What a nuclease asks of a three-helix minibinder

The target is a nuclease from an unclassified Methylomarinum, and the sequence shown may be only one domain of it.

Target sequence: MSHKILKKIAMISAIACSTTLTSQVMAQDYNPYPGKLSAQVVNVVSASTINIEAETWPGYSKTFKVSLPNIQVPSSNSEKICQRKLAEQALAFTQDFLAAGTTITVSDLKMANSSSLSATAKILTNQGSLTDALISHGFARSAENVTEEPWC

Starting binder, 80 residues: SSLSEEEIKELFKKKVKKLKKRLKKAKKKAEEDPDAEEEVKETRKEVYEELEEYLFELYKNGVSQEQIYTLFYMAPEILQ

Computed backbone of the complex, before any changes:
């Protein structure tokens, strides 16, 4: 009954996938979670990448490695010492900003497929957007206006 | 050819109702055997994982993002 119809849907999907199977990473445009999800920080990886546990369904949570979309951050691997120091400061800023938040939510969570643990999202706290806070403190720039201006 | 929005809703409802039956069966077992409470937790996890896989399969078959959101909101209502 429903399995026969599901197999028909899965067969159509498999045919489409098999004709385009490449080693390319699929676009991260799948967003199954409408609205804002309650979240907790697991740990901070970098100024713009955070492991976040989000409640995707009532009483059910998943951990995602969340990257902030559409920003530039200073590189911790720069040849310039001042840029590496700025990257360290940006990381500490993200840690402090998220630790100070009493409520954390994620929205616009985009991933490649249902089993992906990597995603992009907006991260919001009771103190505002992490992205906006990083930009306003000089730790990030909007990627929409890419510049070669030195970080330092 | 492609399935209508109503046909997709009916397929999804049938899937969620099947998952709900599995969860109810596990809960009944836990009423009779307290050691089965971990099994309820495991079954709920499996239900959500299968539901997320099913939604993605629908998406891959051309179901719109707006309809995926509709189905997402519908599932907790049925599972209650």
């Amino acid at each position: 009954m429903s399995h026969k119809i599901l197999k028909k849907i899965a067969m159509i999907s498999a045919i489409a996938c098999s004709t385009t199977l490449t080693s390319q990473v699929m676009a991260q445009d799948y967003n199954p979670y409408p609205g804002k999800l309650s979240a907790q920080v697991v740990n901070v990886v970098s100024a713009s990448t955070i492991n976040i546990e989000a409640e995707t369904w009532p009483g059910y949570s998943k951990t995602f490695k969340v990257s902030l979309p559409n920003i530039q951050v200073p590189s911790s691997n720069s040849e310039k010492i001042c840029q590496r120091k700025l990257a360290e400061q940006a990381l500490a800023f993200t840690q402090d900003f998220l630790a100070a938040g009493t409520t954390i939510t994620v929205s616009d969570l985009k991933m490649a497929n249902s089993s992906s643990l990597s995603a992009t999202a907006k991260i919001l706290t009771n103190q505002g957007s992490l992205t906006d806070a990083l930009i306003s403190h000089g730790f990030a720039r909007s990627a929409e206006n890419v510049t070669e201006e030195p970080w330092c | 050819s492609s399935l209508s929005e109503e046909e997709i809703k009916e397929l999804f409802k049938k899937k969620v109702k099947k998952l709900k039956k599995r969860l109810k069966k596990a809960k009944k077992k836990a009423e009779e055997d307290p050691d089965a409470e971990e099994e309820v937790k495991e079954t709920r996890k499996e239900v959500y994982e299968e539901l997320e896989e099913y939604l993605f399969e629908l998406y891959k078959n051309g179901v719109s993002q707006e309809q995926i959101y509709t189905l997402f909101y519908m599932a907790p209502e049925i599972l209650q």

The structures and binding outcomes discussed here are all computational estimates, not measurements, and whether any of these designs really binds is unknown.

What happens to recognition of the target if the binder takes two mutations in its second helix, Tyr48Phe and Phe56Tyr? Predicted recognition stays essentially the same, so the starting design remains the running best. Tyr48 lies against the target's Trp57 and Tyr60, and its side chain hydrogen-bonds to the backbone of Pro58. Phe48 keeps the stacking but loses that bond, while the binder's Arg44 picks up one to the same backbone. Tyr56 keeps its neighbours Tyr30, Asn113 and Ser114 and adds a hydrogen bond to the backbone of Ala112. Polar gains and losses probably offset each other, though the pair cannot be separated.

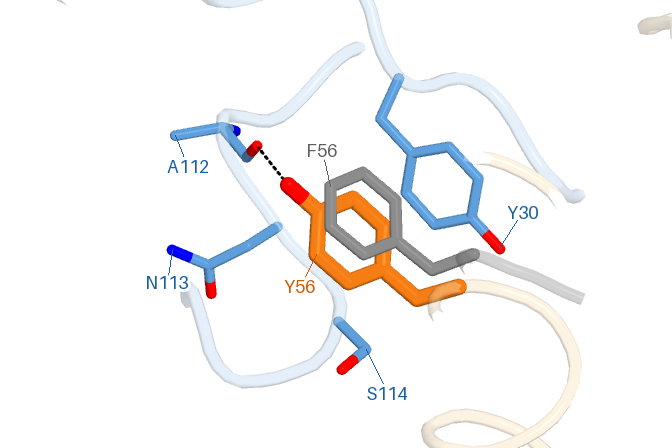
Close-up of Phe56Tyr, with the old side chain in gray, the new one in orange, and the target's Tyr30, Ala112, Asn113 and Ser114 in blue. In every panel, a dashed line is a polar contact in that particular model; the description keeps to bonds found in a majority of the models.

Is the interaction likely to be reinforced by Tyr48Val in helix 2 together with Phe72Met in helix 3? No, it is predicted to be undermined, and the starting design stays in place. Both new side chains still reach the old neighbours: Val48 touches Trp57 and Tyr60, and Met72 touches Tyr33, Pro34 and Trp57. What goes is the hydrogen bond to the backbone of Pro58, along with two aromatic rings. The binder also shifts, and its Leu55 leaves Trp57. A likely reason is that Val and Met cannot offer the flat faces that suit an aromatic patch, but the step does not say which mutation matters more.

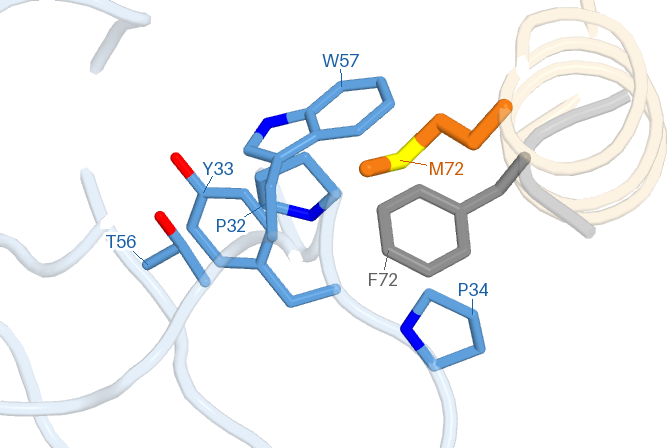
Close-up of Phe72Met, with the target's Pro32, Tyr33, Pro34, Thr56 and Trp57.

Should Lys60Glu, near the end of helix 2, combined with Ile68Tyr, early in helix 3, be considered a gain-of-binding change? Yes, a gain is predicted, and both mutations are carried forward in a new running best. Residue 60 has no steady contact with the target before or after. Ile68 only grazes Tyr30 and Pro32, whereas Tyr68 settles against both and hydrogen-bonds to Tyr30. The backbone bond from Phe56 to Tyr30 is lost in exchange. The larger, partly polar tyrosine plausibly explains the gain, but Lys60Glu was not tested alone and may contribute.

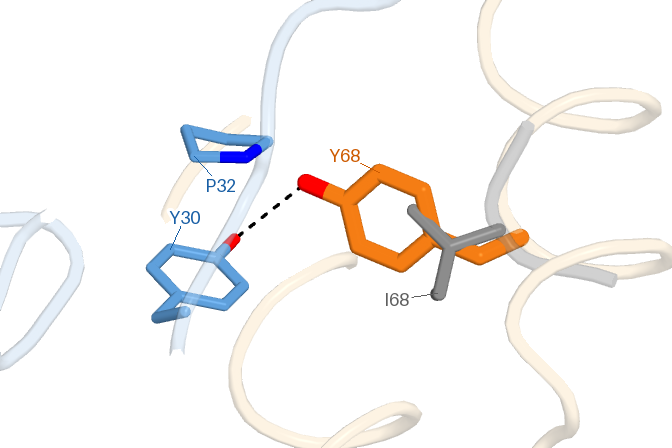
Close-up of Ile68Tyr, with the target's Tyr30 and Pro32.

How does the binder's recognition of the target respond to Lys14Glu, in the first helix? It looks essentially the same in the prediction, and the running best is kept. Neither the lysine nor the glutamate makes a steady contact with the target. Reversing a charge can matter even at a distance, but here the effect appears to be small, presumably because the side chain lies outside the working surface.

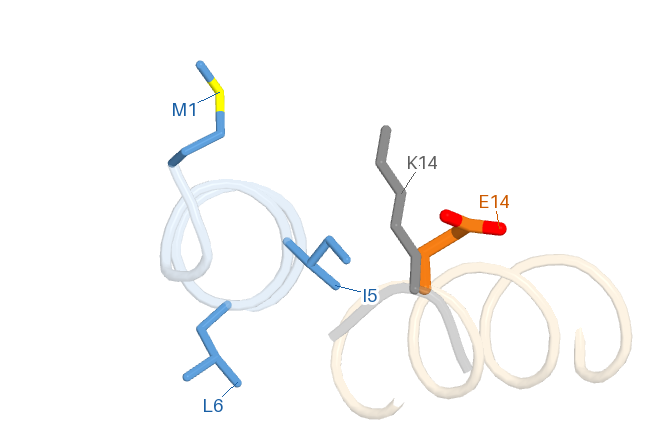
Close-up of Lys14Glu, with the target's Met1, Ile5 and Leu6.

Now consider Tyr73Arg, in helix 3: is the interaction likely to be reinforced? No, it is predicted to be left as it is, and Tyr73 stays in the running best. The tyrosine rests on the target's Pro34, and the arginine does the same. Arginine has no aromatic ring, but it is long, and the carbon-rich part of its chain can probably cover a proline about as well.

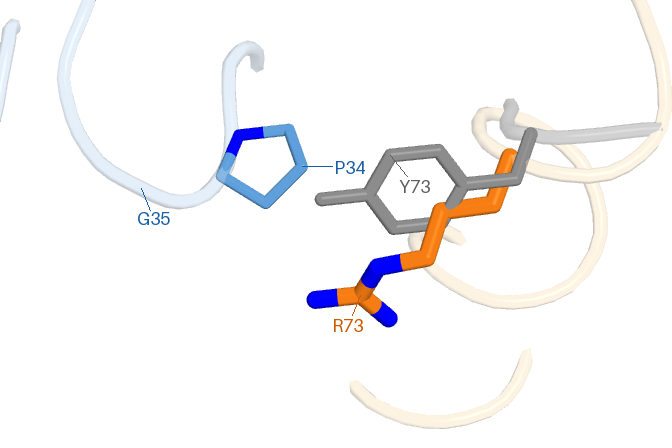
Close-up of Tyr73Arg, with the target's Pro34 and Gly35.

Does Tyr68Phe, which removes just one hydroxyl group from the tyrosine in helix 3, count as a gain-of-binding mutation? No, it is predicted to lose binding by a large margin, so Tyr68 stays. Phe68 still lies against Pro32, but it gives up both its hydrogen bond to Tyr30 and its contact with that residue. The whole pose moves too: Glu52 loses its hydrogen bond to Trp57, and Tyr69 loses the one to the side chain of Asn31. The inference is that a ring alone is not enough here and the hydroxyl matters, although the shift means that other losses may share the blame.

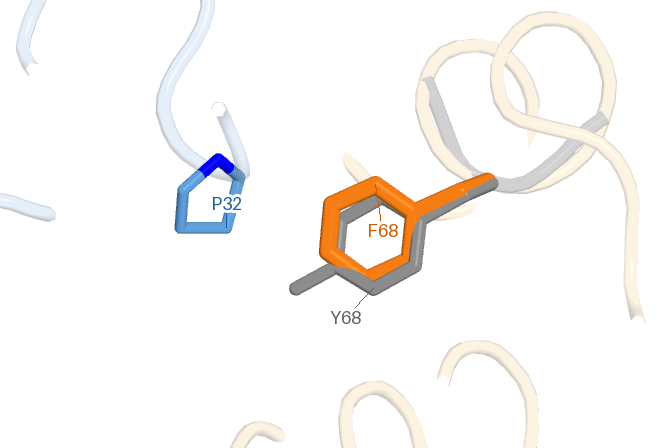
Close-up of Tyr68Phe, with the old binder laid onto the new pose and the target's Pro32 shown.

What would Tyr69Trp, one position further along helix 3, do to recognition? Very little, according to the prediction, and the running best does not change. Tyr69 hydrogen-bonds to both the backbone and the side chain of the target's Asn31 and rests on Pro34. Trp69 keeps the bond to the backbone, loses the one to the side chain, and lies against Asn31 and Pro34. Its broader aromatic surface may make up for the missing bond.

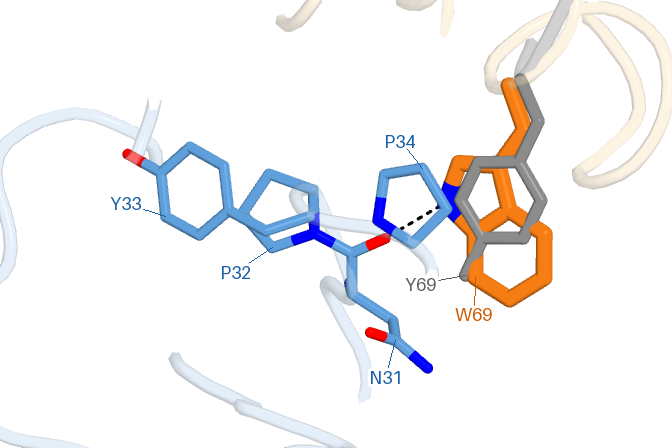
Close-up of Tyr69Trp, with the target's Asn31, Pro32, Tyr33 and Pro34.

Would Ser2Arg, in the loop before helix 1, and Lys45Leu, in helix 2, reinforce the interaction when made together? No, the pair is predicted to undermine it, and neither mutation is kept. Residue 2 has no steady contact with the target in either version. Lys45 lies against Tyr60, and so does Leu45. The contacts therefore do not explain the decline, and the step cannot say which of the two mutations causes it.

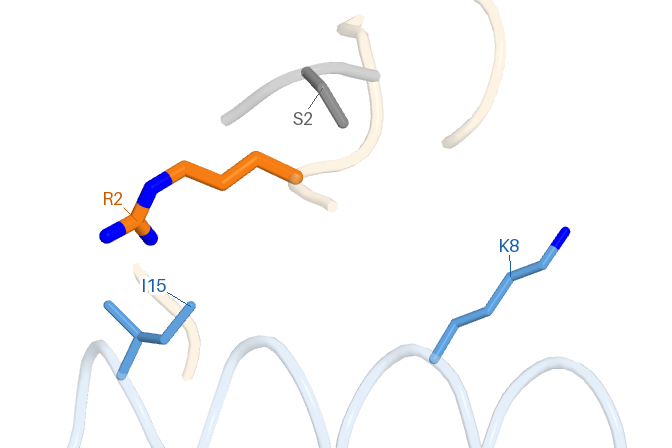
Close-up of Ser2Arg, with the target's Lys8 and Ile15.

Is Leu51Lys, in the middle of helix 2, a gain-of-binding mutation? No, the prediction is a large loss, and Leu51 stays in the running best. Leucine lies against the target's Trp57, and lysine still touches it. Around it, however, the pose shifts: Glu52 loses both its hydrogen bond to Trp57 and its contact with that ring, and Leu55 moves off the ring as well. The likely reason is that a charged group is costly to bury beside a greasy aromatic side chain.

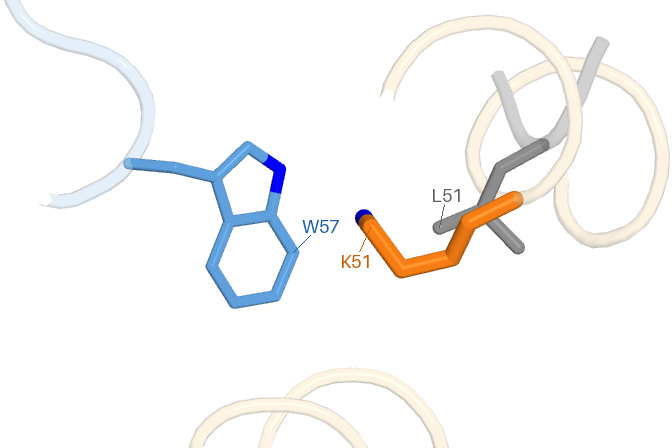
Close-up of Leu51Lys, with the target's Trp57.

Position 73 in helix 3 returns with a different positive charge: how does Tyr73Lys affect recognition? It is predicted to leave it essentially unchanged, and the running best keeps its tyrosine. Lys73, like the tyrosine before it, rests on Pro34. As with arginine, a long, flexible chain seems able to cover the proline, so the aromatic ring does not look essential at this spot.

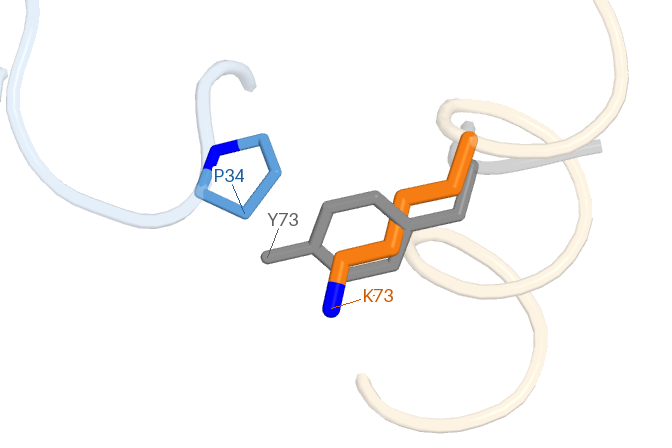
Close-up of Tyr73Lys, with the old binder laid onto the new pose and the target's Pro34 shown.

Is the interaction likely to be strengthened by Pro76Asp, further along helix 3? No, it is predicted to stay as it is, and Pro76 is retained. Proline lies against the target's Trp57 and Pro58, while aspartate only brushes them. A greasy contact is thus mostly given up at little predicted cost, which suggests that this contact adds little while the rest of the interface holds.

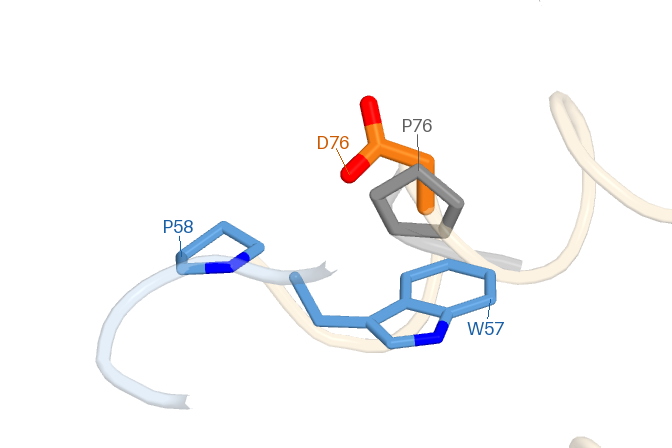
Close-up of Pro76Asp, with the old binder laid onto the new pose and the target's Trp57 and Pro58 shown.

Should Tyr69Phe, in helix 3, be considered a gain-of-binding variant? No, binding is predicted to be neutral, and Tyr69 stays. Phenylalanine loses the hydrogen bonds to the backbone and side chain of Asn31 but still rests on Pro34. Taken with the tryptophan tested earlier, this suggests that an aromatic ring against the proline is what these variants share, and that the hydrogen bonds to Asn31 add little.

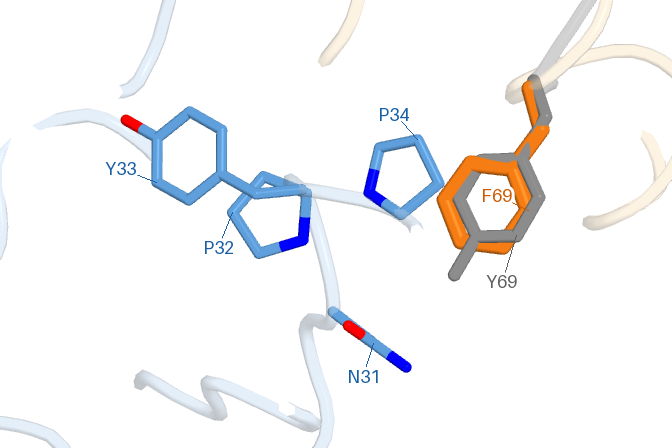
Close-up of Tyr69Phe, with the target's Asn31, Pro32, Tyr33 and Pro34.

What does the binder gain or lose with Glu52Asp, a shortening of an acidic side chain in helix 2? Recognition is predicted to improve, and Asp52 enters the running best. Glutamate hydrogen-bonds to the target's Tyr33 and Trp57, lies against both, and forms a salt bridge with Lys62. Aspartate keeps the two hydrogen bonds and the contact with Tyr33, but gives up the salt bridge and the contact with Trp57. Elsewhere, the Phe56 backbone regains its hydrogen bond to Tyr30, and Asn61 comes to rest on Ile9. Perhaps the shorter acid simply fits better, keeping its charge and its key bonds in less space.

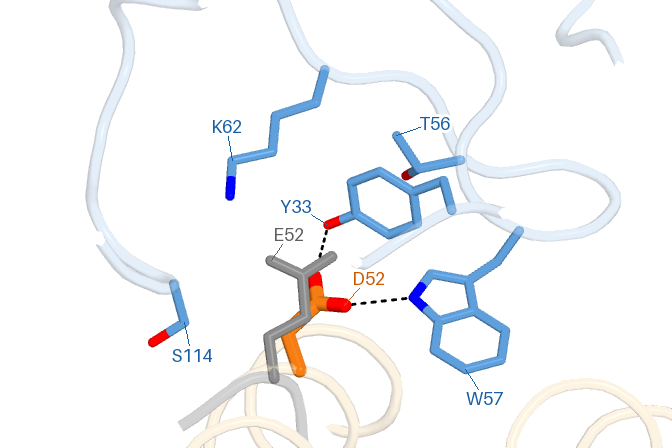
Close-up of Glu52Asp, with the target's Tyr33, Thr56, Trp57, Lys62 and Ser114.

Suppose Asn61Ala, at the end of helix 2, is joined by Phe72Tyr in helix 3: is the interaction reinforced? Not in the prediction, which leaves it about where it was, so neither mutation is carried forward. Asn61 touches Ile9 and hydrogen-bonds to Ser13, while alanine only skims Ser13. Tyr72 keeps the phenylalanine's contacts with Tyr33, Pro34 and Trp57 and adds a hydrogen bond to the backbone of Thr56. The new bond may offset the lost one, or neither may count for much; the pair cannot tell us.

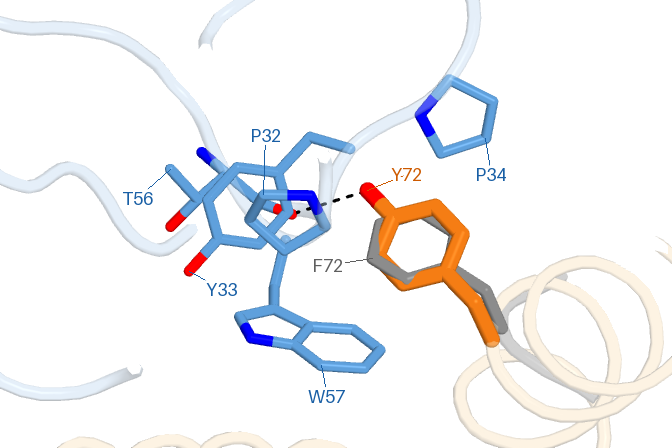
Close-up of Phe72Tyr, with the target's Pro32, Tyr33, Pro34, Thr56 and Trp57.

Does Tyr59Leu, in the later part of helix 2, gain binding? No, it is predicted to lose binding, and Tyr59 remains. The tyrosine lies against the target's Tyr30; leucine does too, and also reaches Pro32. Yet the pose shifts, costing the hydrogen bonds from Tyr48 to the backbone of Pro58 and from Asp52 to Trp57, even as Asp52 gains a salt bridge with Lys62. Leucine probably makes a poorer partner for Tyr30 because it has no aromatic ring.

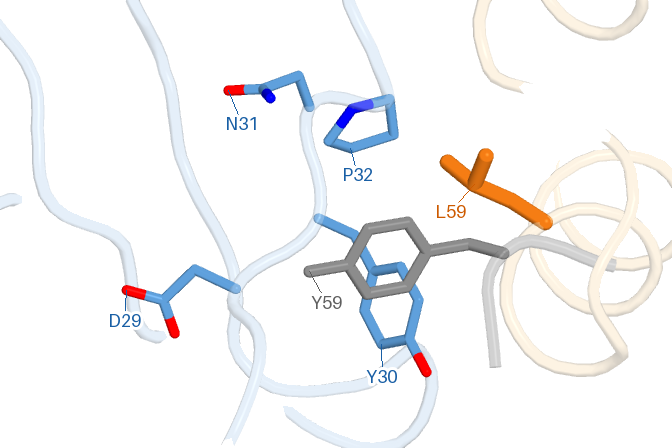
Close-up of Tyr59Leu, with the target's Asp29, Tyr30, Asn31 and Pro32.

How is recognition affected when helix 3 takes two serines at once, Tyr73Ser and Ala75Ser? It is predicted to suffer badly, and the running best stands. Tyr73 loses its place on Pro34, and Ala75 its place on Trp57; neither serine makes a steady contact. Nearby, Phe72 leaves Tyr33, and Pro76 leaves Trp57 and Pro58. Small polar side chains probably cannot fill the greasy space left behind, but the two mutations were not tested separately.

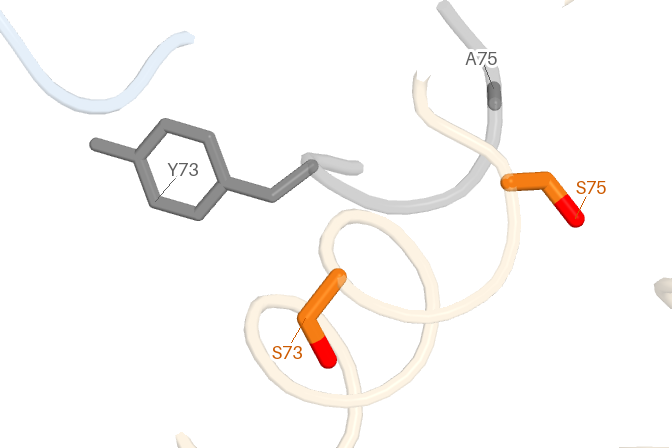
Close-up of Tyr73Ser and Ala75Ser, with the old binder laid onto the new pose and no target residue close enough to be drawn.

Is an aromatic residue at position 45 of helix 2, Lys45Phe, likely to reinforce the interaction? No, the prediction leaves it as it is, and Lys45 is kept. Both lysine and phenylalanine lie against the target's Tyr60. The pose shifts a little way from the old one, and Asn61 loses its contact with Ile9. The ring may suit Tyr60 well enough to replace the lysine, but it brings no predicted advantage.

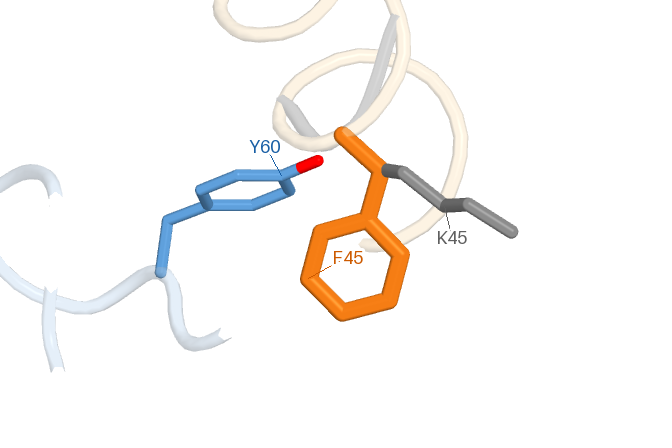
Close-up of Lys45Phe, with the old binder laid onto the new pose and the target's Tyr60 shown.

Should Glu53Thr, on helix 2, be considered a gain-of-binding change? No, binding is predicted to be neutral, and Glu53 stays. Both side chains only skim the target's Ser114, and the one recorded change is that Asn61 again leaves Ile9. With so slight a contact to begin with, losing the charge and some length probably matters little.

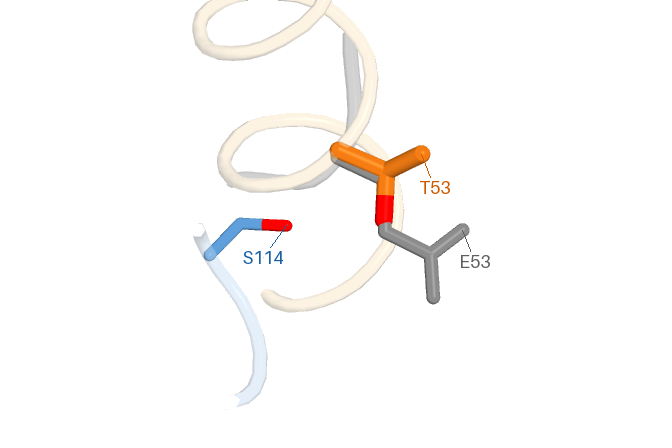
Close-up of Glu53Thr, with the target's Ser114.

And what becomes of recognition with Phe72Ile, in helix 3? It is predicted to suffer, so Phe72 stays. Phenylalanine touches Tyr33, Pro34 and Trp57; isoleucine keeps the last two but loses Tyr33. Asp52 also moves off Tyr33 and onto Trp57, and Tyr69 loses its hydrogen bond to the side chain of Asn31. Isoleucine is greasy but not aromatic, and probably too small to span the same neighbours.

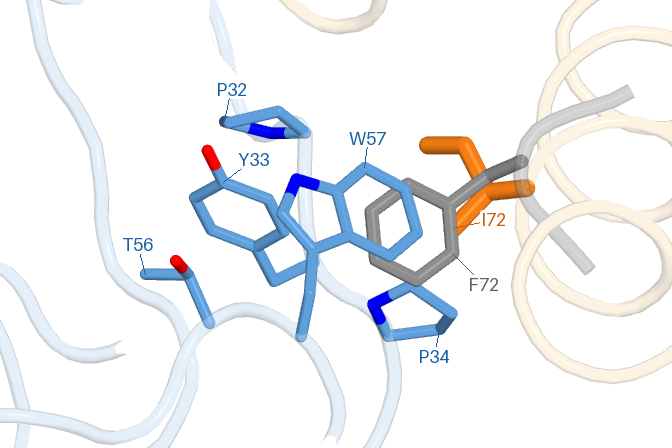
Close-up of Phe72Ile, with the target's Pro32, Tyr33, Pro34, Thr56 and Trp57.

The overall best is therefore the starting design with Lys60Glu, Ile68Tyr and Glu52Asp, and it is predicted to bind far better than the start.

Final binder: SSLSEEEIKELFKKKVKKLKKRLKKAKKKAEEDPDAEEEVKETRKEVYEELDEYLFELYENGVSQEQYYTLFYMAPEILQ

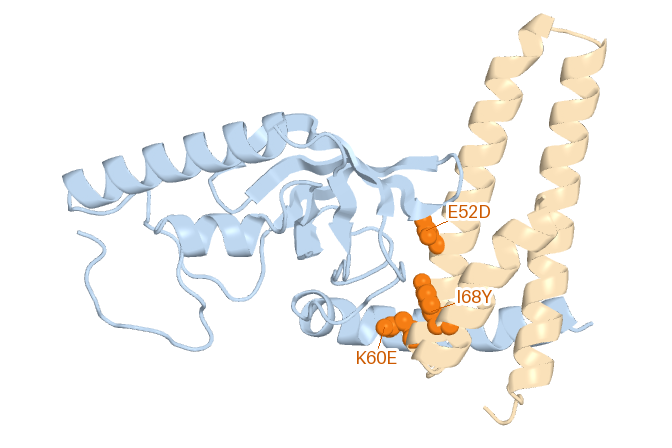
The whole final complex, with the target in pale blue, the binder in pale orange, and the side chains that differ from the start as orange spheres.

So what does this target want from a binder? The predictions favor a greasy, largely aromatic surface from helices 2 and 3, set against the target's Trp57, Tyr30, Tyr33 and Pro34, with a few well-placed polar groups. At position 72 they favor an aromatic residue: phenylalanine serves, tyrosine is tolerated in a pair, and isoleucine is worse. Position 51 wants a greasy side chain such as leucine, and a lysine there is best avoided. Position 59 favors tyrosine over leucine. Position 48 appears to accept tyrosine or phenylalanine, while valine did poorly in a pair that leaves its own share unclear.

Polar groups matter most at two places. Position 68 favors tyrosine with its hydroxyl, since phenylalanine is much worse, and position 52 favors the short acid aspartate over glutamate. Position 69 accepts any of the aromatic residues tried. Position 73 accepts tyrosine, arginine or lysine, all long enough to cover Pro34, but serines at 73 and 75 together are best avoided.

Other positions are more forgiving. Changes at 14, 53 and 76 leave the prediction much as it was, and position 45 takes lysine or phenylalanine, with leucine doubtful because it was tried only alongside Ser2Arg. The value of glutamate at 60 also remains open, since it arrived together with Tyr68.